# Side-chain replacements in a nanobody against a Bertelyvirus coil-containing protein

A largely helical surface that mixes charged, polar and hydrophobic side chains poses a chemical problem: a binder must cover the nonpolar groups without stripping water from polar groups it cannot partner. Here that surface belongs to a coil-containing protein from Bertelyvirus, possibly a single domain of it, and the binder is a nanobody. The structures and binding effects described below, however plausible, are computed rather than measured.

Target sequence: MELHELREEVESGRRMLSSEAVDHLREIGEPYVKLQKELAQVGGPYLSTGYEFPMDVQGYEESHHKGEATVYVWGSWTRRGCTDKESCHLPSAYVYGTLSEQANILSGIRQQIANLQGAKAAAAEKAQHAEYLRLKQIYEPGNG

Starting nanobody: EVQLVESGGGLVQAGGSLRLSCVASGITISNAFLAWYRQPPGNERDWVATIHGSRTLYADSVKGRFTVSRDNAKNTLYLQMNSLEPEDTATYYCWDIVNNIWGQGTLVTVSS

Numbering is sequential along each chain, with no antibody scheme applied. Initially, the nanobody's CDR1 loop places Phe33 against target Pro31, Leu99, Gln102 and Leu106, while its Asn31 and His52 hydrogen-bond to the backbone of target Glu27. CDR2 also covers target Leu99, and CDR3 reaches target Ala103, Leu106 and Arg110. Every replacement is in the nanobody, and each mutant is made from and compared with the running best, beginning with this design.

## Threonine 56 to lysine

Replacing threonine 56 with lysine likely favors complex formation. In CDR2, Thr56 only grazes target Leu99, and the lysine has no persistent partner. Nearby, the binder's His52 gains contact with Leu99 but loses its hydrogen bond to the target's Glu27 backbone. These contacts do not readily explain the gain. Lys56 is carried forward.

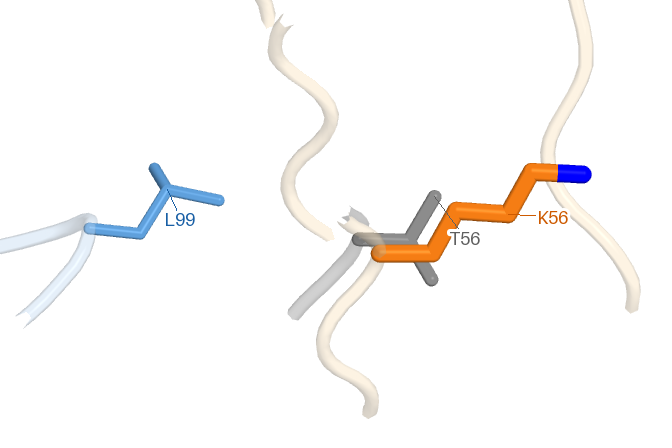
Threonine 56 to lysine near target Leu99, with the old side chain gray, the new one orange and target residues blue. These views use one predicted model apiece and draw its polar contacts as dashes; the text goes by what most predictions agree on, which may be fewer bonds.

## Leucine 57 to phenylalanine

When introduced into this binder, the replacement of leucine 57 with phenylalanine is predicted to impair binding. Both side chains rest on target Leu99 from CDR2, and the binder's His52 even recovers its bond to the target's Glu27 backbone. The larger ring finds no new partner, but the cause of the decline is unclear. Leu57 stays.

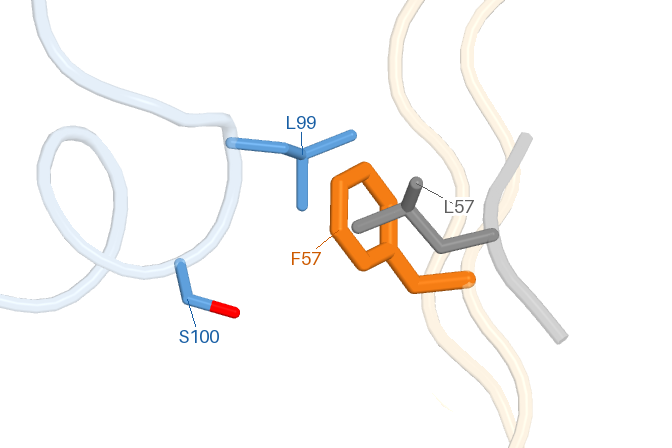
Leucine 57 to phenylalanine, with target Leu99 and Ser100.

## Histidine 52 to phenylalanine and glycine 53 to arginine

Changing histidine 52 to phenylalanine and glycine 53 to arginine renders the modelled binder far less sticky toward the target. Beforehand, His52 lies against target Glu27, Ile28 and Leu99, and Gly53 just brushes Glu27. The mutant removes a polar ring and adds bulk at neighboring CDR2 positions, but it has no reliable bound structure from which to judge either replacement. It is set aside.

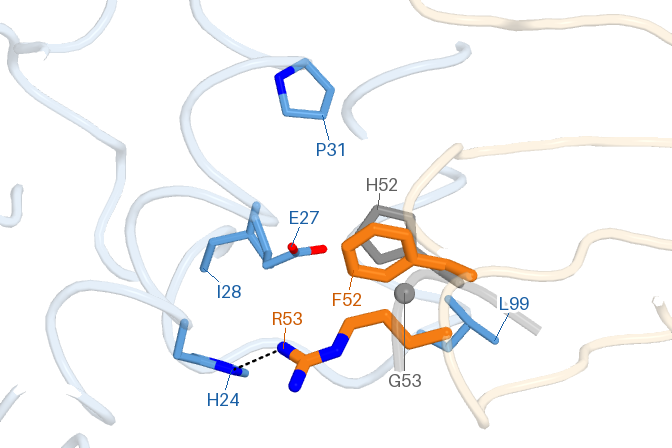
Histidine 52 to phenylalanine and glycine 53 to arginine, with target His24, Glu27, Ile28, Pro31 and Leu99.

## Threonine 50 to tyrosine and leucine 57 to aspartate

Predicted binding is stronger after threonine 50 becomes tyrosine and leucine 57 becomes aspartate. Both original CDR2 residues contact only target Leu99. Tyr50 retains that contact, extends across target Ser100 and Ala103, and hydrogen-bonds to target Asn104, while Asp57 exchanges Leu99 for a hydrogen bond to Ser100. The binder's Trp95 and Ile97 gain contact with target Ser107 and Leu106, respectively, although its Asn31 loses a bond to the target's Glu27 backbone.

A ring tipped with a hydroxyl plausibly suits this stretch, where small side chains leave room and an amide offers a polar partner. The credit cannot be divided between the replacements, and both enter the running best.

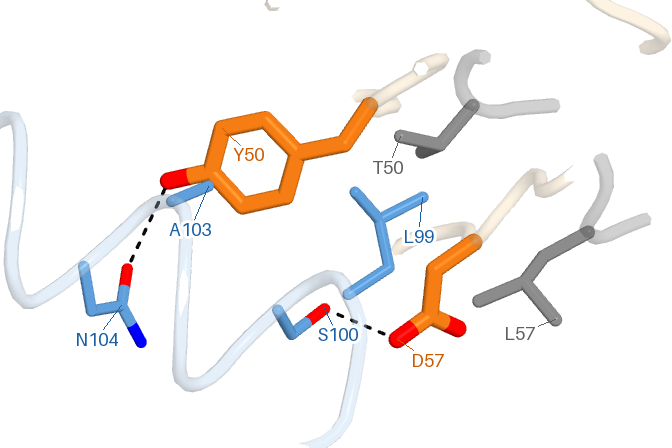
Threonine 50 to tyrosine and leucine 57 to aspartate, with target Leu99, Ser100, Ala103 and Asn104.

## Arginine 55 to asparagine, asparagine 99 to serine and asparagine 100 to glutamine

Following replacement of arginine 55 with asparagine, asparagine 99 with serine and asparagine 100 with glutamine, the binder is expected to bind much more weakly. In the running best, Arg55 of CDR2 lies along target Leu99 and hydrogen-bonds to target Gln102. In CDR3, Asn99 bonds to target Lys34 and Asn100 rests against target Arg110. The shorter side chains at 55 and 99 may fall short of their partners, but no dependable pose emerges to test this. None of the replacements is kept.

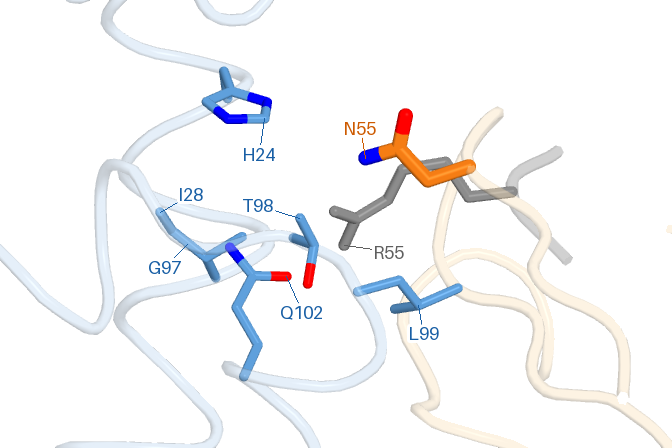
Arginine 55 to asparagine, with target His24, Ile28, Gly97, Thr98, Leu99 and Gln102.

## Threonine 28 to aspartate and histidine 52 to phenylalanine

Replacing threonine 28 with aspartate and histidine 52 with phenylalanine likely disfavors complex formation. Position 28, in CDR1, has no lasting target contact in either form. Phe52 touches target Ile28 and Leu99 in addition to the Glu27 that histidine covers, and the binder's Arg55 gains a salt bridge to Glu27. However, its Tyr50 loses the bond to target Asn104, and its Phe33 exchanges target Pro31 for Ala103. Extra hydrophobic contact may come at the expense of the surrounding fit. The running best is unchanged.

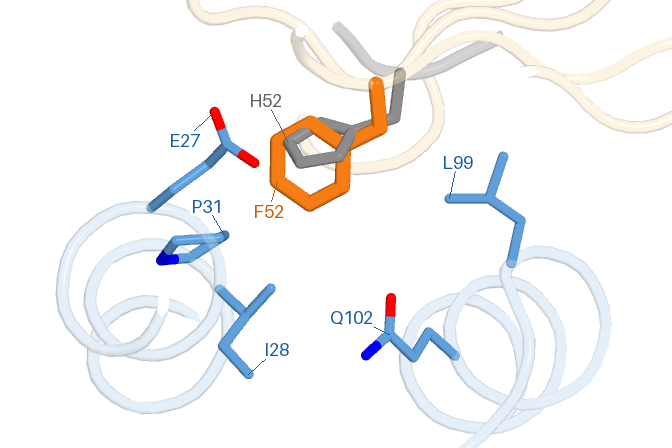
Histidine 52 to phenylalanine, with target Glu27, Ile28, Pro31, Leu99 and Gln102.

## Asparagine 31 to aspartate and aspartate 57 to tyrosine

Introduced together, asparagine 31 to aspartate and aspartate 57 to tyrosine are predicted to impair binding severely. Asn31 rests on target Glu27, whereas Asp31 has no stable contact, perhaps because the carboxylates repel. Position 57 abandons its bond to target Ser100, and the tyrosine instead lies against and hydrogen-bonds to target Arg26. The whole binder shifts, separating its His52 from Glu27 and its Ile97 from target Ala103 and Ser107. The mutant is discarded.

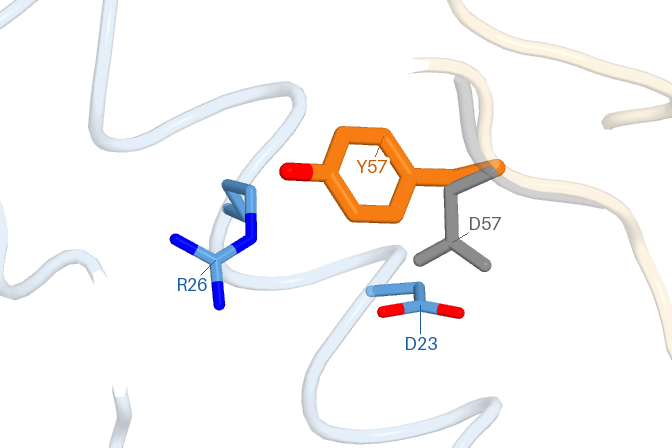
Aspartate 57 to tyrosine, with target Asp23 and Arg26 and the old binder superposed on the new pose.

## Arginine 55 to asparagine, aspartate 57 to asparagine and tryptophan 95 to proline

Converting arginine 55 and aspartate 57 to asparagine and tryptophan 95 to proline leaves the modelled binder far less sticky. The original residues engage target Leu99 and Gln102 (Arg55), Ser100 (Asp57) and Ser107 (Trp95), but the mutant cannot be placed with confidence. Proline could distort the strand entering CDR3, and Arg55 is again shortened, though neither effect is isolated. The original residues remain.

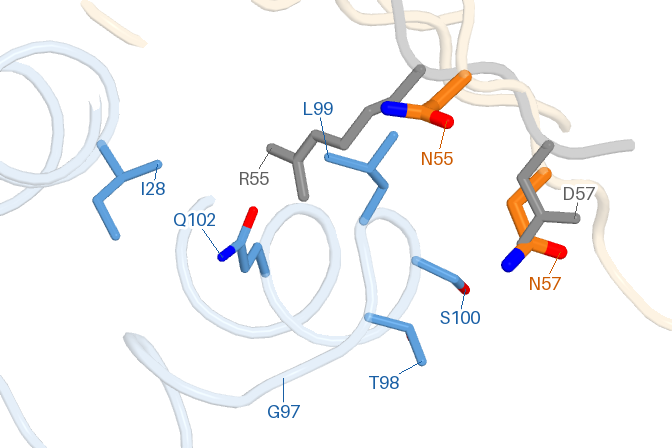
Arginine 55 and aspartate 57 to asparagine, with target Ile28, Gly97, Thr98, Leu99, Ser100 and Gln102.

## Asparagine 31 to histidine, alanine 32 to threonine and glycine 53 to arginine

Computed binding is stronger after asparagine 31 becomes histidine, alanine 32 threonine and glycine 53 arginine. His31 keeps asparagine's contact with target Glu27 and adds a hydrogen bond to it. Position 32 remains without a steady partner. Where glycine made no lasting contact, Arg53 lies along Glu27 and forms a salt bridge with target Asp23. Elsewhere, the binder's Phe33 gains target Ala103 and its Trp95 gains target Arg110, while its Ile97 and Val98 shed some contacts.

A hydrogen-bond donor and a positive charge plausibly complement this acidic patch. Arg53 is evidently compatible with the site in this context, despite the earlier result alongside Phe52. All three replacements are carried forward.

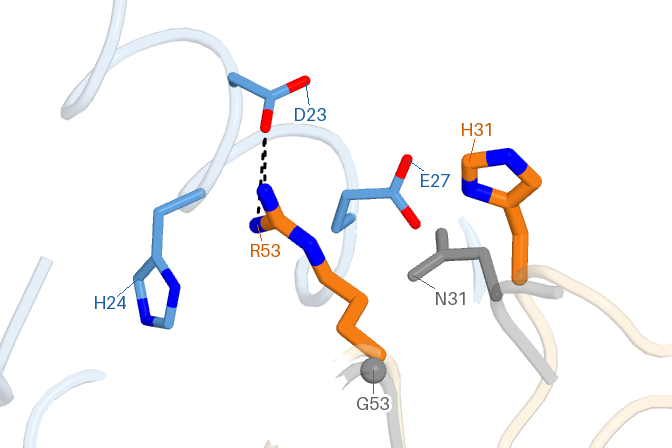
Glycine 53 to arginine and asparagine 31 to histidine, with target Asp23, His24 and Glu27.

## Tyrosine 50 to threonine, histidine 52 to leucine and arginine 53 to serine

Following the change of tyrosine 50 to threonine, histidine 52 to leucine and arginine 53 to serine, the binder is expected to bind more weakly. Thr50 keeps only target Leu99, giving up Ser100, Ala103 and the bond to Asn104. Leu52 touches target Glu27 and Leu99 but cannot supply histidine's bond to the Glu27 backbone. Ser53 hydrogen-bonds to Glu27 in place of the salt bridge to target Asp23, and the binder's His31 disengages. New contacts, including binder Trp47 against target Ser100, apparently fail to offset these polar losses. The running best stands.

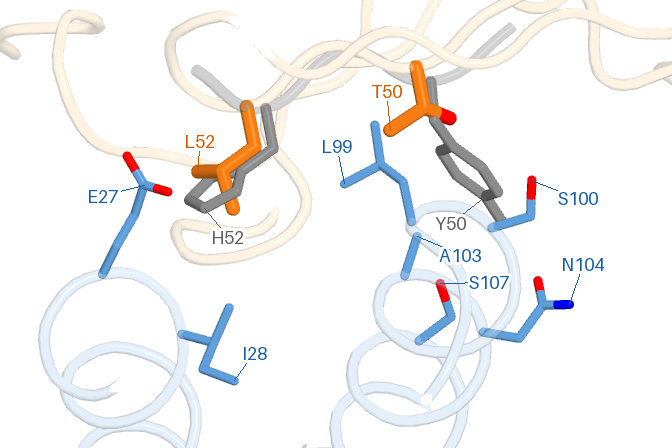
Tyrosine 50 to threonine and histidine 52 to leucine, with target Glu27, Ile28, Leu99, Ser100, Ala103, Asn104 and Ser107.

## Isoleucine 97 to serine

Replacing isoleucine 97 with serine likely disfavors complex formation to a large degree. In CDR3, Ile97 sits against target Leu106 and uses its backbone to hydrogen-bond to target Arg110. Serine loses both interactions and merely skims Arg110. Farther away, the binder's His31 releases target Glu27 and its Tyr50 loses the bond to target Asn104. Since only one residue changes, this suggests that hydrophobic contact at 97 helps seat the whole binder. Ile97 is retained.

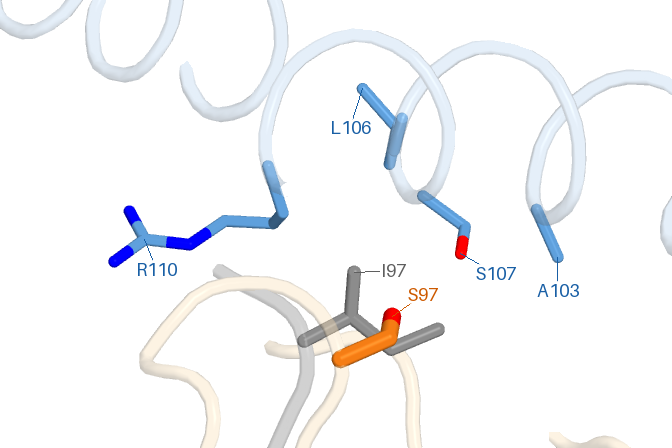
Isoleucine 97 to serine, with target Ala103, Leu106, Ser107 and Arg110.

## Phenylalanine 33 to proline, aspartate 57 to glutamate and isoleucine 97 to tyrosine

In this binder, phenylalanine 33 to proline, aspartate 57 to glutamate and isoleucine 97 to tyrosine are together predicted to impair binding greatly. Phe33 ordinarily spans target Pro31, Leu99, Gln102, Ala103 and Leu106, Asp57 bonds to target Ser100, and Ile97 meets Leu106 and Arg110. No trustworthy pose results. Removing the central ring while enlarging the other two residues may spoil the fit, and the mutant is dropped.

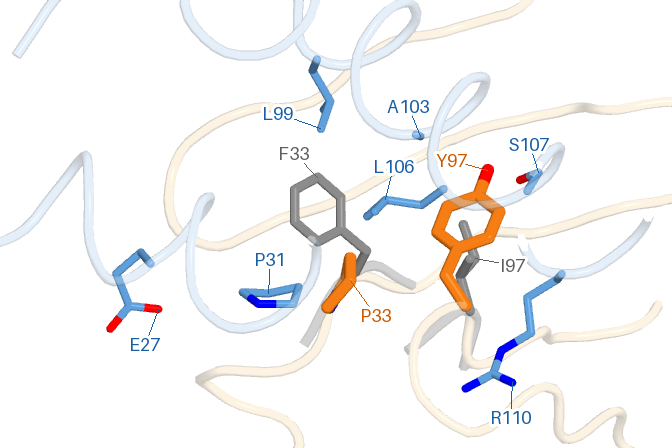
Phenylalanine 33 to proline and isoleucine 97 to tyrosine, superposed on the earlier pose, with target Glu27, Pro31, Leu99, Ala103, Leu106, Ser107 and Arg110.

## Isoleucine 97 to threonine

Changing isoleucine 97 to threonine makes the modelled binder less sticky. Threonine preserves the contact with target Leu106 and the backbone bond to target Arg110, and the binder's Arg53 adds a salt bridge to target Glu27. The contacts alone therefore do not explain the decline. It is milder than with serine, suggesting that a branched side chain with a methyl group partly substitutes for isoleucine, while a hydroxyl suits the leucine surface poorly. Ile97 stays.

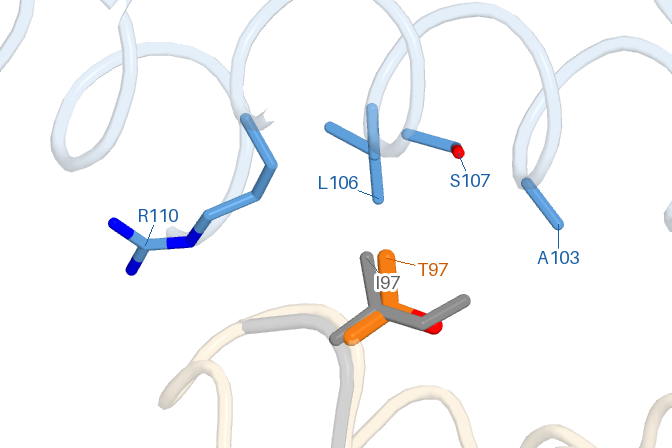
Isoleucine 97 to threonine, with target Ala103, Leu106, Ser107 and Arg110.

## Phenylalanine 33 to leucine, arginine 53 to proline and asparagine 100 to aspartate

Predicted binding is far weaker after phenylalanine 33 becomes leucine, arginine 53 proline and asparagine 100 aspartate. Of the broad patch beneath Phe33, leucine reaches only target Ala103. Pro53 still touches target Glu27 but forfeits the salt bridge to target Asp23, and the binder's His31 loses Glu27. Asp100 rests on target Arg110 as asparagine does, forming no salt bridge despite its charge. Lost hydrophobic cover and lost charge pairing may both contribute. The mutant is not retained.

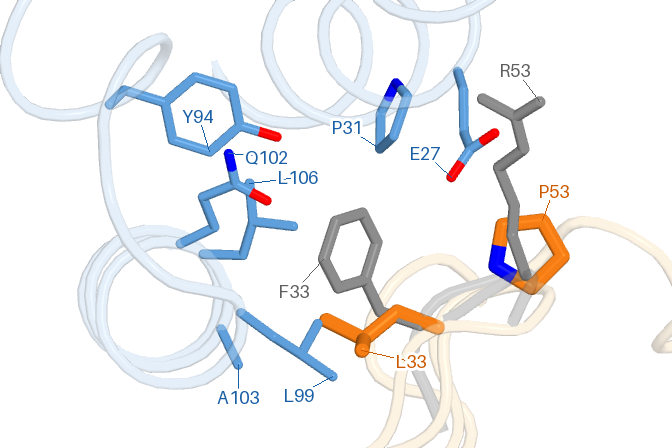
Phenylalanine 33 to leucine and arginine 53 to proline, with target Glu27, Pro31, Tyr94, Leu99, Gln102, Ala103 and Leu106.

## Phenylalanine 33 to serine and isoleucine 51 to serine

With phenylalanine 33 and isoleucine 51 both replaced by serine, the binder is expected to bind much more weakly. Serine is too small and polar to cover the target's Pro31, Leu99 and Leu106 as Phe33 does. Ile51 scarcely reaches Leu99, but this position commonly supports a nanobody's own core. Either loss could matter, and no credible pose is available to distinguish them. The running best is unchanged.

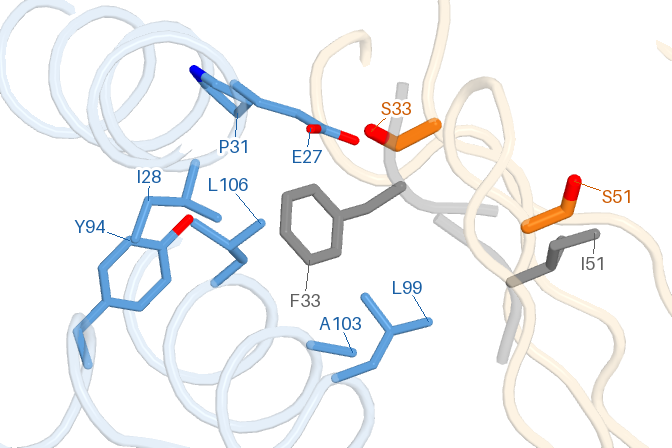
Phenylalanine 33 and isoleucine 51 to serine, with target Glu27, Ile28, Pro31, Tyr94, Leu99, Ala103 and Leu106.

## The resulting design and the preferences of the site

The best design overall carries His31, Thr32, Tyr50, Arg53, Lys56 and Asp57. It is predicted to bind far better than the starting nanobody, through a confidently modelled interface.

Final sequence: EVQLVESGGGLVQAGGSLRLSCVASGITISHTFLAWYRQPPGNERDWVAYIHRSRKDYADSVKGRFTVSRDNAKNTLYLQMNSLEPEDTATYYCWDIVNNIWGQGTLVTVSS

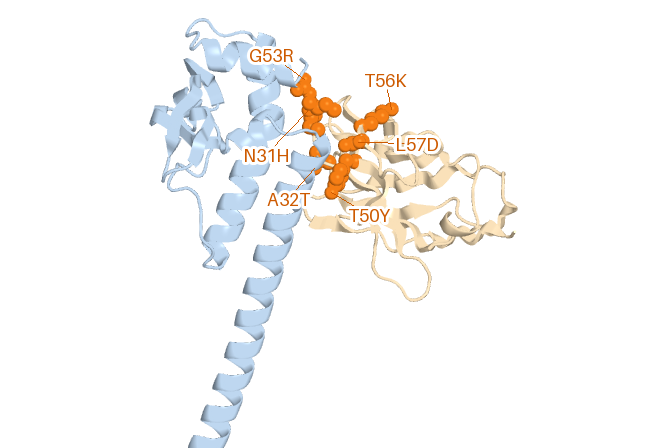
The final complex, with the target pale blue, the binder pale orange and side chains that differ from the start as orange spheres.

The predictions favor a hydrophobic center, with binder Phe33 spread over target Pro31, Leu99, Ala103 and Leu106, and binder Ile97 against Leu106. The evidence is most direct at 97, where single replacements rank isoleucine above threonine and well above serine. Every mutant lacking Phe33 fares far worse, though each carries other replacements.

Around that center, the predictions favor polar groups matched to their partners, on evidence drawn mostly from combined replacements. Binder His31 and His52 hydrogen-bond to target Glu27, and a long cationic Arg53 reaches target Asp23. The binder's Tyr50 extends its hydroxyl to target Asn104, its Asp57 bonds to target Ser100, and its Arg55 spans target Leu99 and Gln102. CDR3 secures the other edge through backbone bonds from Ile97 and Val98 to target Arg110. Binder Lys56 is also favored, for reasons the contacts leave open.

The same predictions argue against small polar residues at binder positions 33 and 97, and against an aromatic ring at 57. More tentatively, they discourage an acid at 31 facing target Glu27, a purely hydrophobic residue at 52, and shortening either arginine at 53 or 55.